# Reading the interface between a helical minibinder and a phosphatase

A glutamine sits at the end of one helix of the target, a TIGR01244 family phosphatase from Gammaproteobacteria. It follows a run of mostly small, nonpolar residues and leads toward a loop bearing a glycine, a tyrosine and an aspartate. A 74-residue minibinder lies across this surface. Every structure and binding effect described here is a prediction from computation, not a measurement.

Target sequence: METFRHLTSGLAVAAQLQPADMARAAADGFTKVVNNRPDDEEAGQPHSSVMRDAAEAAGLEYEYLPVIAGNLTDDNVLEFDQLLRASNGPVLMFCRSGTRCTHLWALQQAWTRQQPLECIVAAAAQAGYDIQALIPRMHRR

Starting binder sequence: MDELEKKAPEENRKKYRKLVEKAIKSKTSEEFLKIGSEIYDLIFPDEEEDEGRFERMLPLLFRIAKIIEKRRAQ

A model of the two together, with the target as the first chain:
Amino acid sequence: METFRHLTSGLAVAAQLQPADMARAAADGFTKVVNNRPDDEEAGQPHSSVMRDAAEAAGLEYEYLPVIAGNLTDDNVLEFDQLLRASNGPVLMFCRSGTRCTHLWALQQAWTRQQPLECIVAAAAQAGYDIQALIPRMHRR
Amino acid sequence: MDELEKKAPEENRKKYRKLVEKAIKSKTSEEFLKIGSEIYDLIFPDEEEDEGRFERMLPLLFRIAKIIEKRRAQ
């Protein structure tokens, strides 16, 4: 059973989810699941369409926003920002380990000036993610 | 006694433990960061505040987060 690691009261990240986790996400009050993991990264990885079916069956909105490992692009951040602006409740994001989800969130927060950089880094640390290497990129906007 | 407590001067260890309990109850990253800064000062009481302090403090923040996670799992 994967841990949902909160970055804010309304947003959490997780390692790879399974279809059965969608019911728990809905019961916890999430309204949207964002899959940041490209299909076919690992043998046995649930396909995004299987995850979508499970999320929708649980009453959750589902978004597939793949982030290539080692190549998190500025367009990924822009798309994520648009997704958040369209969201009306708590959001759960997942990838392989939650790291890409956390990086995407941190860049969105920094570039849209949602909170001080130190608070973003502290929130990530609190959730178990060391994003020190991302700091130079957080400053670029 | 966790490894961070061992690094603190003996006279600061009671206050360290109280700050960890406060961090366990923290609800925002701003609150967590402030508590982490106070813990940092207990462990390194003679350091001056300078531009590199935040970067030096980051490993401590991660260690505190792990301690909290272990405590909440109990």
């Amino acid at each position: 059973m994967e841990t949902f690691r909160h970055l804010t009261s309304g947003l959490a990240v997780a390692a790879q989810l399974q279809p059965a986790d969608m019911a728990r996400a809905a019961a916890d009050g999430f309204t949207k699941v964002v899959n940041n993991r490209p299909d076919d990264e690992e043998a046995g990885q649930p396909h995004s369409s299987v995850m979508r079916d499970a999320a929708e069956a649980a009453g959750l909105e589902y978004e597939y926003l793949p982030v290539i490992a080692g190549n998190l692009t500025d367009d990924n951040v822009l798309e994520f920002d648009q997704l958040l602006r369209a969201s009306n409740g708590p959001v759960l994001m997942f990838c392989r380990s939650g790291t890409r989800c956390t990086h995407l969130w941190a860049l969105q927060q920094a570039w849209t000036r949602q909170q001080p950089l130190e608070c973003i880094v502290a929130a990530a640390a609190q959730a178990g993610y060391d994003i020190q290497a991302l700091i130079p990129r957080m400053h670029r906007r | 006694m966790d490894e961070l407590e061992k690094k603190a001067p003996e006279e600061n260890r009671k206050k360290y433990r109280k700050l960890v309990e406060k961090a366990i109850k923290s609800k925002t990253s701003e609150e967590f960061l402030k508590i982490g800064s106070e813990i940092y000062d207990l462990i390194f009481p003679d350091e001056e505040e300078d531009e590199g302090r935040f970067e030096r403090m980051l490993p401590l923040l991660f260690r505190i987060a792990k301690i909290i996670e272990k405590r909440r799992a109990q």

That glutamine is the target's Gln126. The binder meets its helix and the following loop mainly through its own helices 3 and 4. Edits are always to the binder, and target residues are Arg5 and those numbered above 74. Each mutant is compared with the reference, meaning the best design so far.

## The face of the target helix

The first mutant is F32T/F62Q. The binder's Phe32, in helix 3, rests on the target's Ala122 and Gln126, while Phe62, in helix 4, covers Gly128, Tyr129 and Asp130. Predicted binding is much weaker, and no reliable pose emerges. Removing both rings probably costs too much nonpolar contact, though their shares cannot be separated.

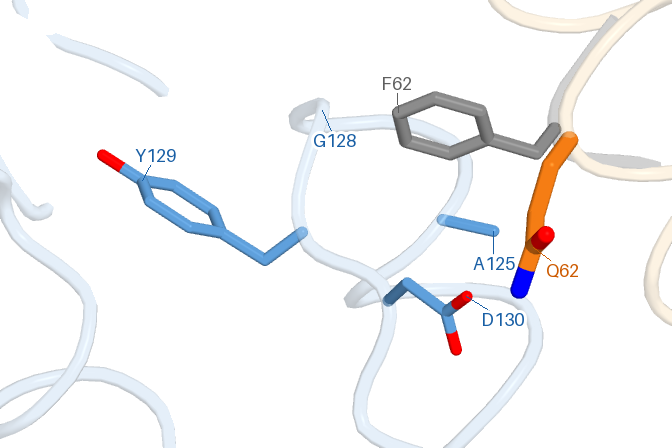
F62Q on the reference pose near the target's Gly128, Tyr129 and Asp130, with the old side chain gray, the new one orange and target residues blue. Here and below, any dashes link polar atoms that lie close in one sampled model; only those that persist from model to model count as bonds in the text.

L33R changes a helix 3 leucine that lies against the target's Glu118 and Ala122. This single edit is predicted to be very damaging, leaving the binder without a dependable placement. Arginine might seem a natural partner for Glu118, but the likely cost of putting a bulky, charged group over the methyl of Ala122 appears to dominate.

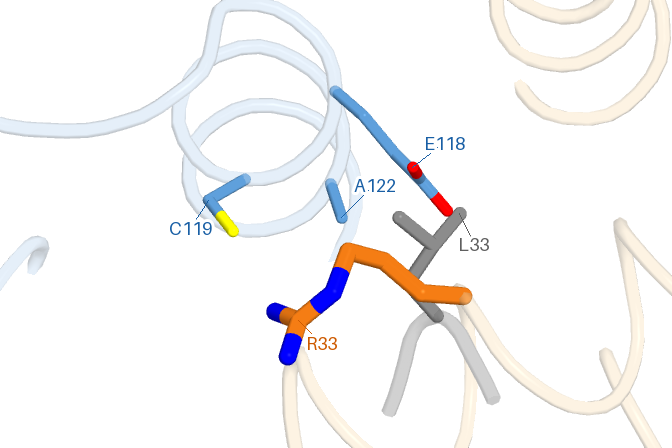
L33R beside the target's Glu118, Cys119 and Ala122.

L33D/L58F gives the same position a negative charge and enlarges Leu58, which reaches from helix 4 to the target's Val121 and Gln132. Computed binding goes down, and the pose is uncertain. Aspartate could repel Glu118, and phenylalanine could crowd Val121; either might be responsible.

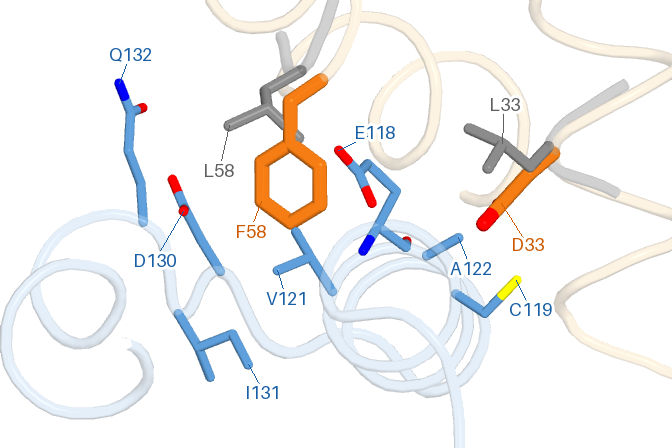
L33D/L58F on the reference pose, with the target's Glu118, Val121, Ala122 and Gln132.

In E30D/L33N, Leu33 becomes neutral and polar, while Glu30, which leans on the target's Cys119, is shortened. The mutant is predicted to bind far worse, with no trustworthy contacts to inspect. A plausible reading is that these short, polar side chains cover the helix face poorly.

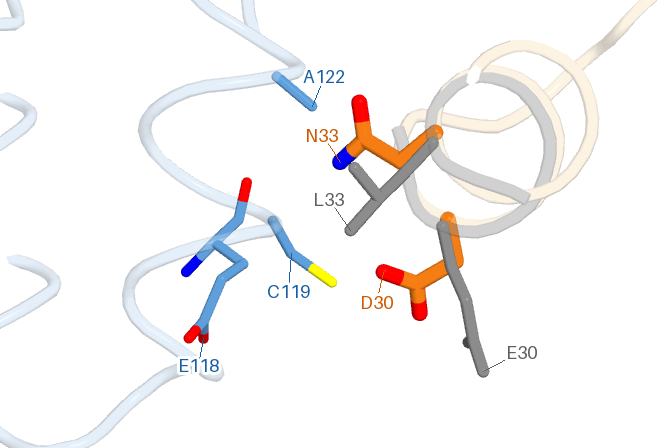
E30D/L33N on the reference pose, near the target's Glu118, Cys119 and Ala122.

Next comes S29A/E55A/F62N. Ser29, in helix 3, hydrogen-bonds to the backbone of the target's Cys119 and touches Ala122 and Ala123. Glu55, in helix 4, only grazes Gln132, and Phe62 covers the loop. Together the edits are expected to hurt, and the complex is not placed with confidence. Losing the serine hydroxyl or the ring could each contribute.

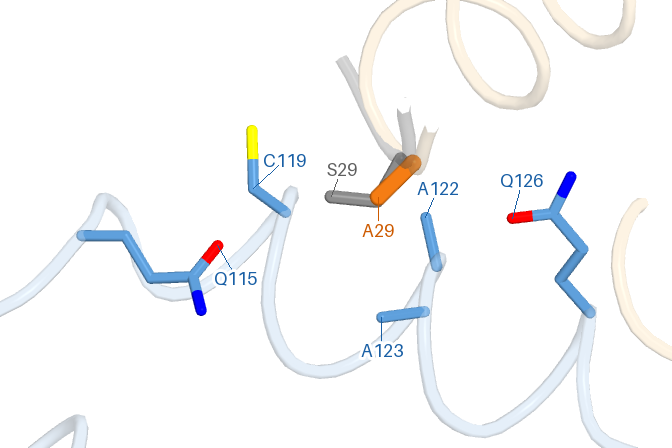
S29A next to the target's Cys119, Ala122 and Ala123.

F54W enlarges a helix 4 ring that sits on the target's Glu118 and Val121. It is predicted to be tolerated, with essentially no change. Tryptophan lies on Leu117 and Glu118 instead. The binder's Pro59 and Leu61 pick up Gln132 and Ala122, respectively, while Ser29 loses its hydrogen bond and Leu58 leaves Gln132. The gains and losses seem to cancel, so the reference stays.

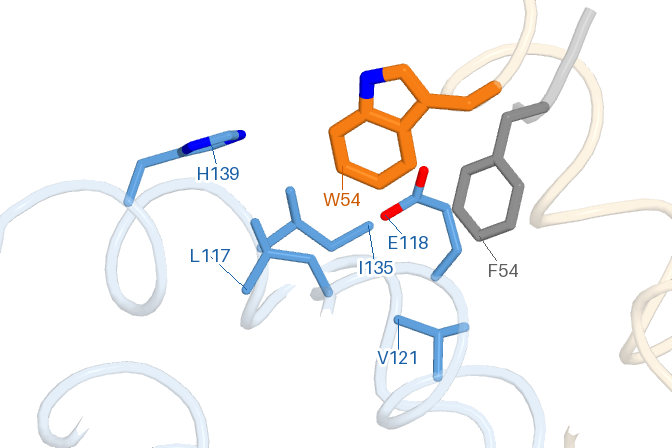
F54W with the target's Leu117, Glu118 and Val121.

E30D/F32Y/F62S shortens the side chain on the target's Cys119, adds a hydroxyl to the ring on Ala122 and Gln126, and trims the ring over the loop to a serine. Computed binding falls sharply, and no convincing pose remains. The added hydroxyl may lack room or a partner, but the three edits cannot be judged separately.

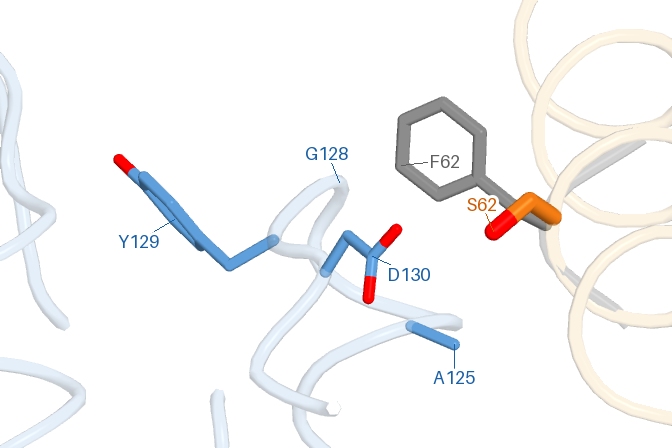
F62S on the reference pose, by the target's Gly128, Tyr129 and Asp130.

## The end of the helix and the adjoining loop

I68H replaces a helix 4 isoleucine that has no lasting contact with the target. Predicted binding is much stronger, and this mutant becomes the reference. His68 hydrogen-bonds to the backbone of the target's Ala125, Gln126 and Gly128, and nestles against Ala127 and Gly128.

The binder also shifts. Phe32 gains Ala125 and Phe62 gains Val121 and Gln132, while the hydrogen bonds from Ser26 to Gln126 and from Ser29 to Cys119 are lost, as is the contact of Phe54 with Val121. The last turn of a helix exposes carbonyl oxygens that have no partners within the helix. Histidine can donate hydrogen bonds to such groups and isoleucine cannot, which probably explains the gain.

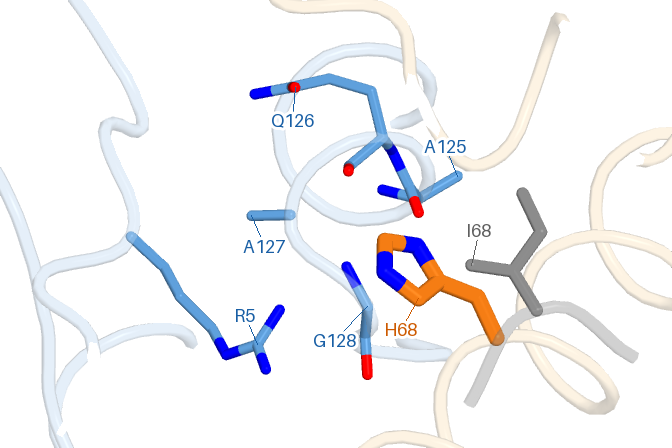
I68H, with the old binder laid onto the new pose, at the target's Ala125, Gln126, Ala127 and Gly128.

H68F exchanges that histidine, with its bonds to the target's backbone, for another flat ring. The edit is predicted to be highly damaging. Phe68 makes no sustained contact, and the binder shifts again, recovering the earlier Ser26 and Ser29 hydrogen bonds. Since both isoleucine and phenylalanine stay disengaged here, the benefit of histidine likely comes from its ring nitrogens more than from its bulk.

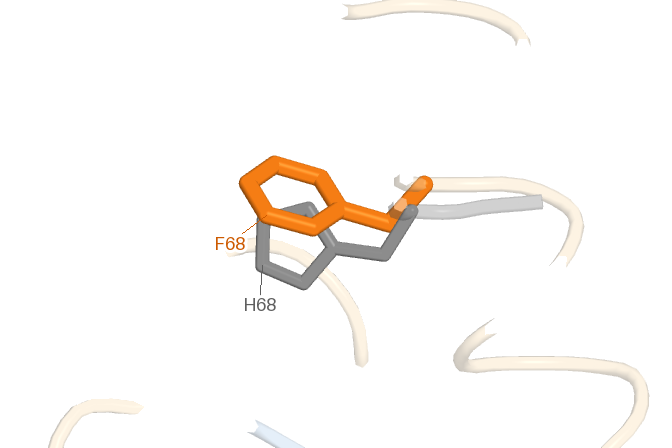
H68F, with the old binder laid onto the new pose and no target residue near enough to draw.

L33M/A65F alters Leu33, now resting on the target's Ala122, and Ala65, which fits against Ala125 and Asp130 from helix 4. The pair is expected to hurt badly, and the pose becomes unreliable. A phenyl ring where only a methyl sat could push the helices apart, although this mutant does not isolate that edit.

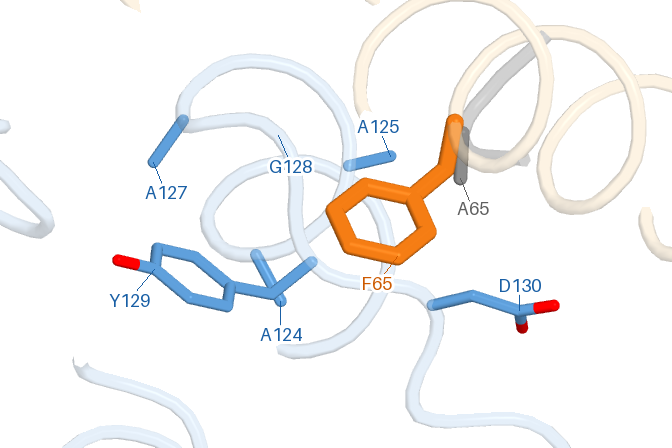
A65F on the reference pose, among the target's Ala125, Gly128, Tyr129 and Asp130.

T28S/F62T pairs an edit at Thr28, a loop residue that just brushes the target's Gln126, with one at Phe62, now against Val121, Gln132 and Ile135. The combination is predicted to be advantageous, and both edits enter the reference. Ser28 remains marginal, and Thr62 keeps only Gln132. Elsewhere Phe54 gains Cys119, Leu58 gains Leu117 and Glu69 meets Asp130, while Ser29 leaves Ala122.

A smaller residue at 62 may let helix 4 settle differently, though neither edit is tested alone. The ring is evidently dispensable in this setting. The earlier mutants with glutamine, asparagine or serine here carried other edits and lacked His68, so they give no general rule against polar residues.

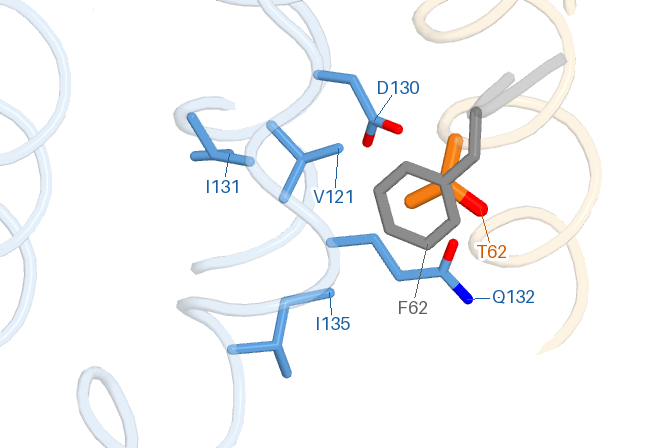
F62T near the target's Val121, Gln132 and Ile135.

## The Glu118 side and the periphery

L33Y/E55F puts aromatic rings at Leu33, on the target's Ala122, and at Glu55, which now skims Glu118. Predicted binding is far weaker, with no settled pose. The rings may be too bulky to lie along this part of the helix.

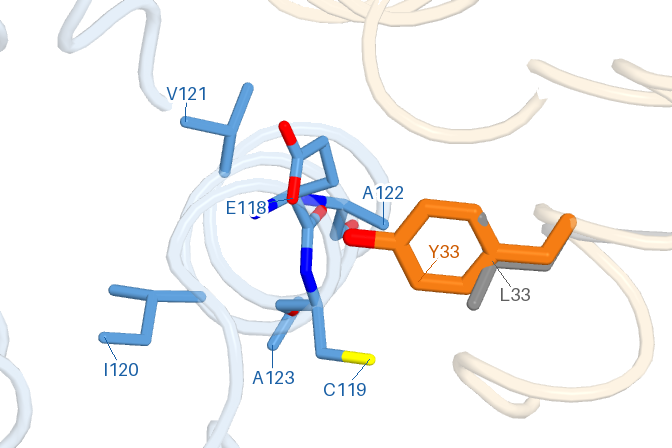
L33Y on the reference pose, facing the target's Glu118, Cys119 and Ala122.

K15E reverses a charge in the binder's helix 2, at a lysine with no regular target contact. Computed binding goes down steeply, and the placement turns uncertain. The contacts do not explain this; an effect on the binder's own fold or overall charge is possible.

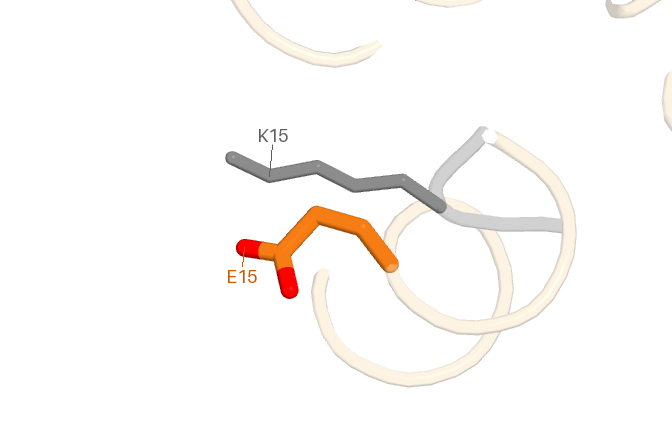
K15E, with no target residue close enough to show.

L33M/F54H/E55P changes Leu33 on the target's Ala122, Phe54 on Glu118 and Cys119, and Glu55 at the fringe of Glu118. This mutant is predicted to bind better, and it takes over as the reference. Met33 lies along Glu118 and Cys119, and both His54 and Pro55 press against Glu118.

Flexible methionine may follow the surface well, and proline removes a negative charge near the target's glutamate. The credit belongs to the set, however. Since methionine is accepted here, A65F becomes the likelier culprit in L33M/A65F.

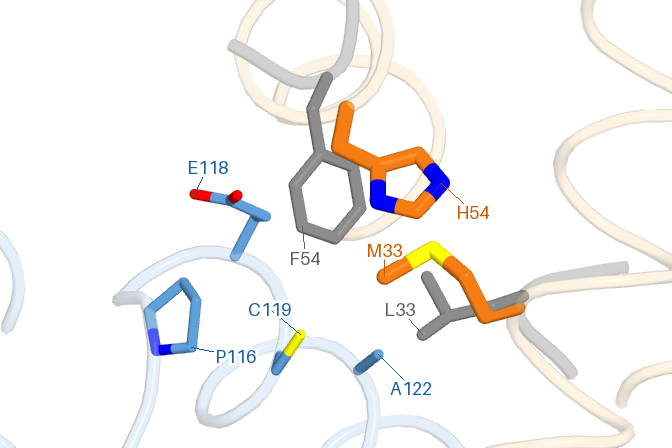
L33M and F54H around the target's Glu118, Cys119 and Ala122.

M33I/E69D swaps the methionine on the target's Glu118 and Cys119 for a branched residue. It also shortens Glu69 in helix 4, which hydrogen-bonds to the backbone of Asp130 despite their like charges. Binding is predicted to be much worse. Ile33 touches Cys119 and Ala122, while Asp69 keeps the hydrogen bond and adds packing on Tyr129 and Asp130. Yet His54 and Pro55 both lose Glu118, and His68 loses Ala127. Local fit seems to come at the expense of the wider interface.

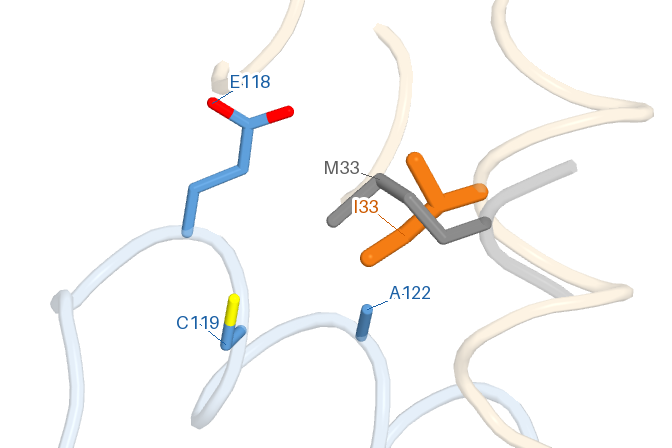
M33I against the target's Glu118, Cys119 and Ala122.

I24L/S29A/L61E involves Ile24 in helix 2, at the edge of the target's Gln126, and Ser29, which rests on Ala123. Leu61, in helix 4, lightly touches Glu118, Val121, Ala122 and Ala125. These edits are expected to hurt severely, and no firm pose is found. A carboxylate facing that mostly nonpolar patch is a reasonable suspect, though not a proven one.

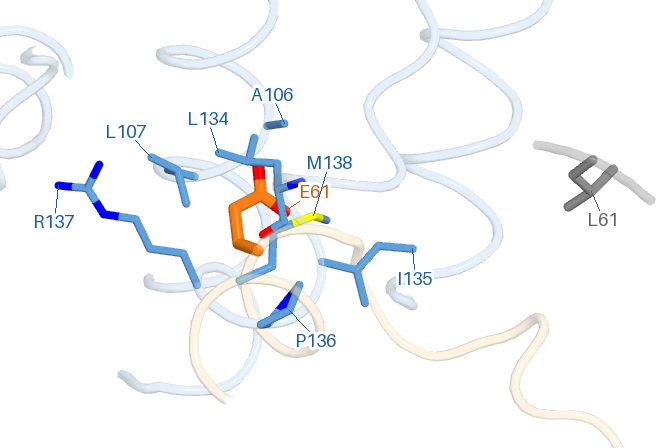
L61E on the reference pose, with the target's Leu134, Ile135 and Pro136 among the residues drawn.

## The assembled interface

The best design carries T28S/L33M/F54H/E55P/F62T/I68H. It is predicted to bind far better than the start, with a confidently modelled interface.

Final binder sequence: MDELEKKAPEENRKKYRKLVEKAIKSKSSEEFMKIGSEIYDLIFPDEEEDEGRHPRMLPLLTRIAKIHEKRRAQ

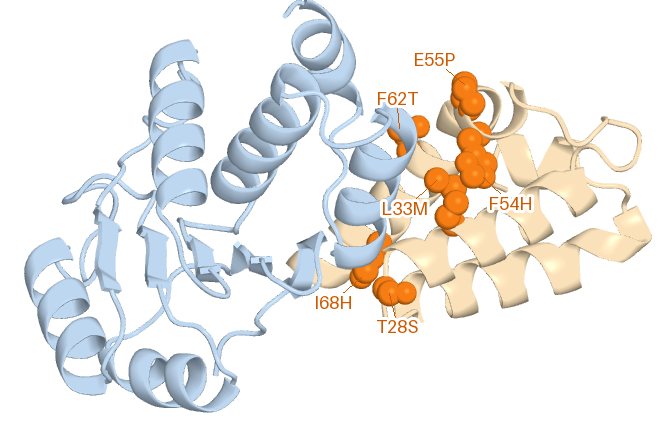
The whole final complex, with the target pale blue, the binder pale orange and side chains that differ from the start as orange spheres.

Above all, the predictions favor histidine at binder position 68, hydrogen-bonding to the backbone of the target's Ala125, Gln126 and Gly128. Along the target helix, they favor designs that keep Phe32 on Ala122, Ala125 and Gln126, and Leu58 on Leu117, Glu118 and Val121. Position 33 suits leucine or methionine, the latter joining His54 and Pro55 around Glu118.

Toward the loop, the favored design has a small Ala65 against Ala125 and Asp130, and a compact Thr62 on Gln132. Lys66 forms a salt bridge with Asp130, Glu69 bonds to its backbone, and Arg72 bonds to the backbone of Ser97 and Gly128, though none of these three is tested alone.

The clearest things to avoid, according to the predictions, are a purely nonpolar residue at 68, arginine at 33 and glutamate at 15. On the weaker evidence of combined edits, they also disfavor short polar or aromatic residues at 33, bulk at 65 and a negative charge at 61.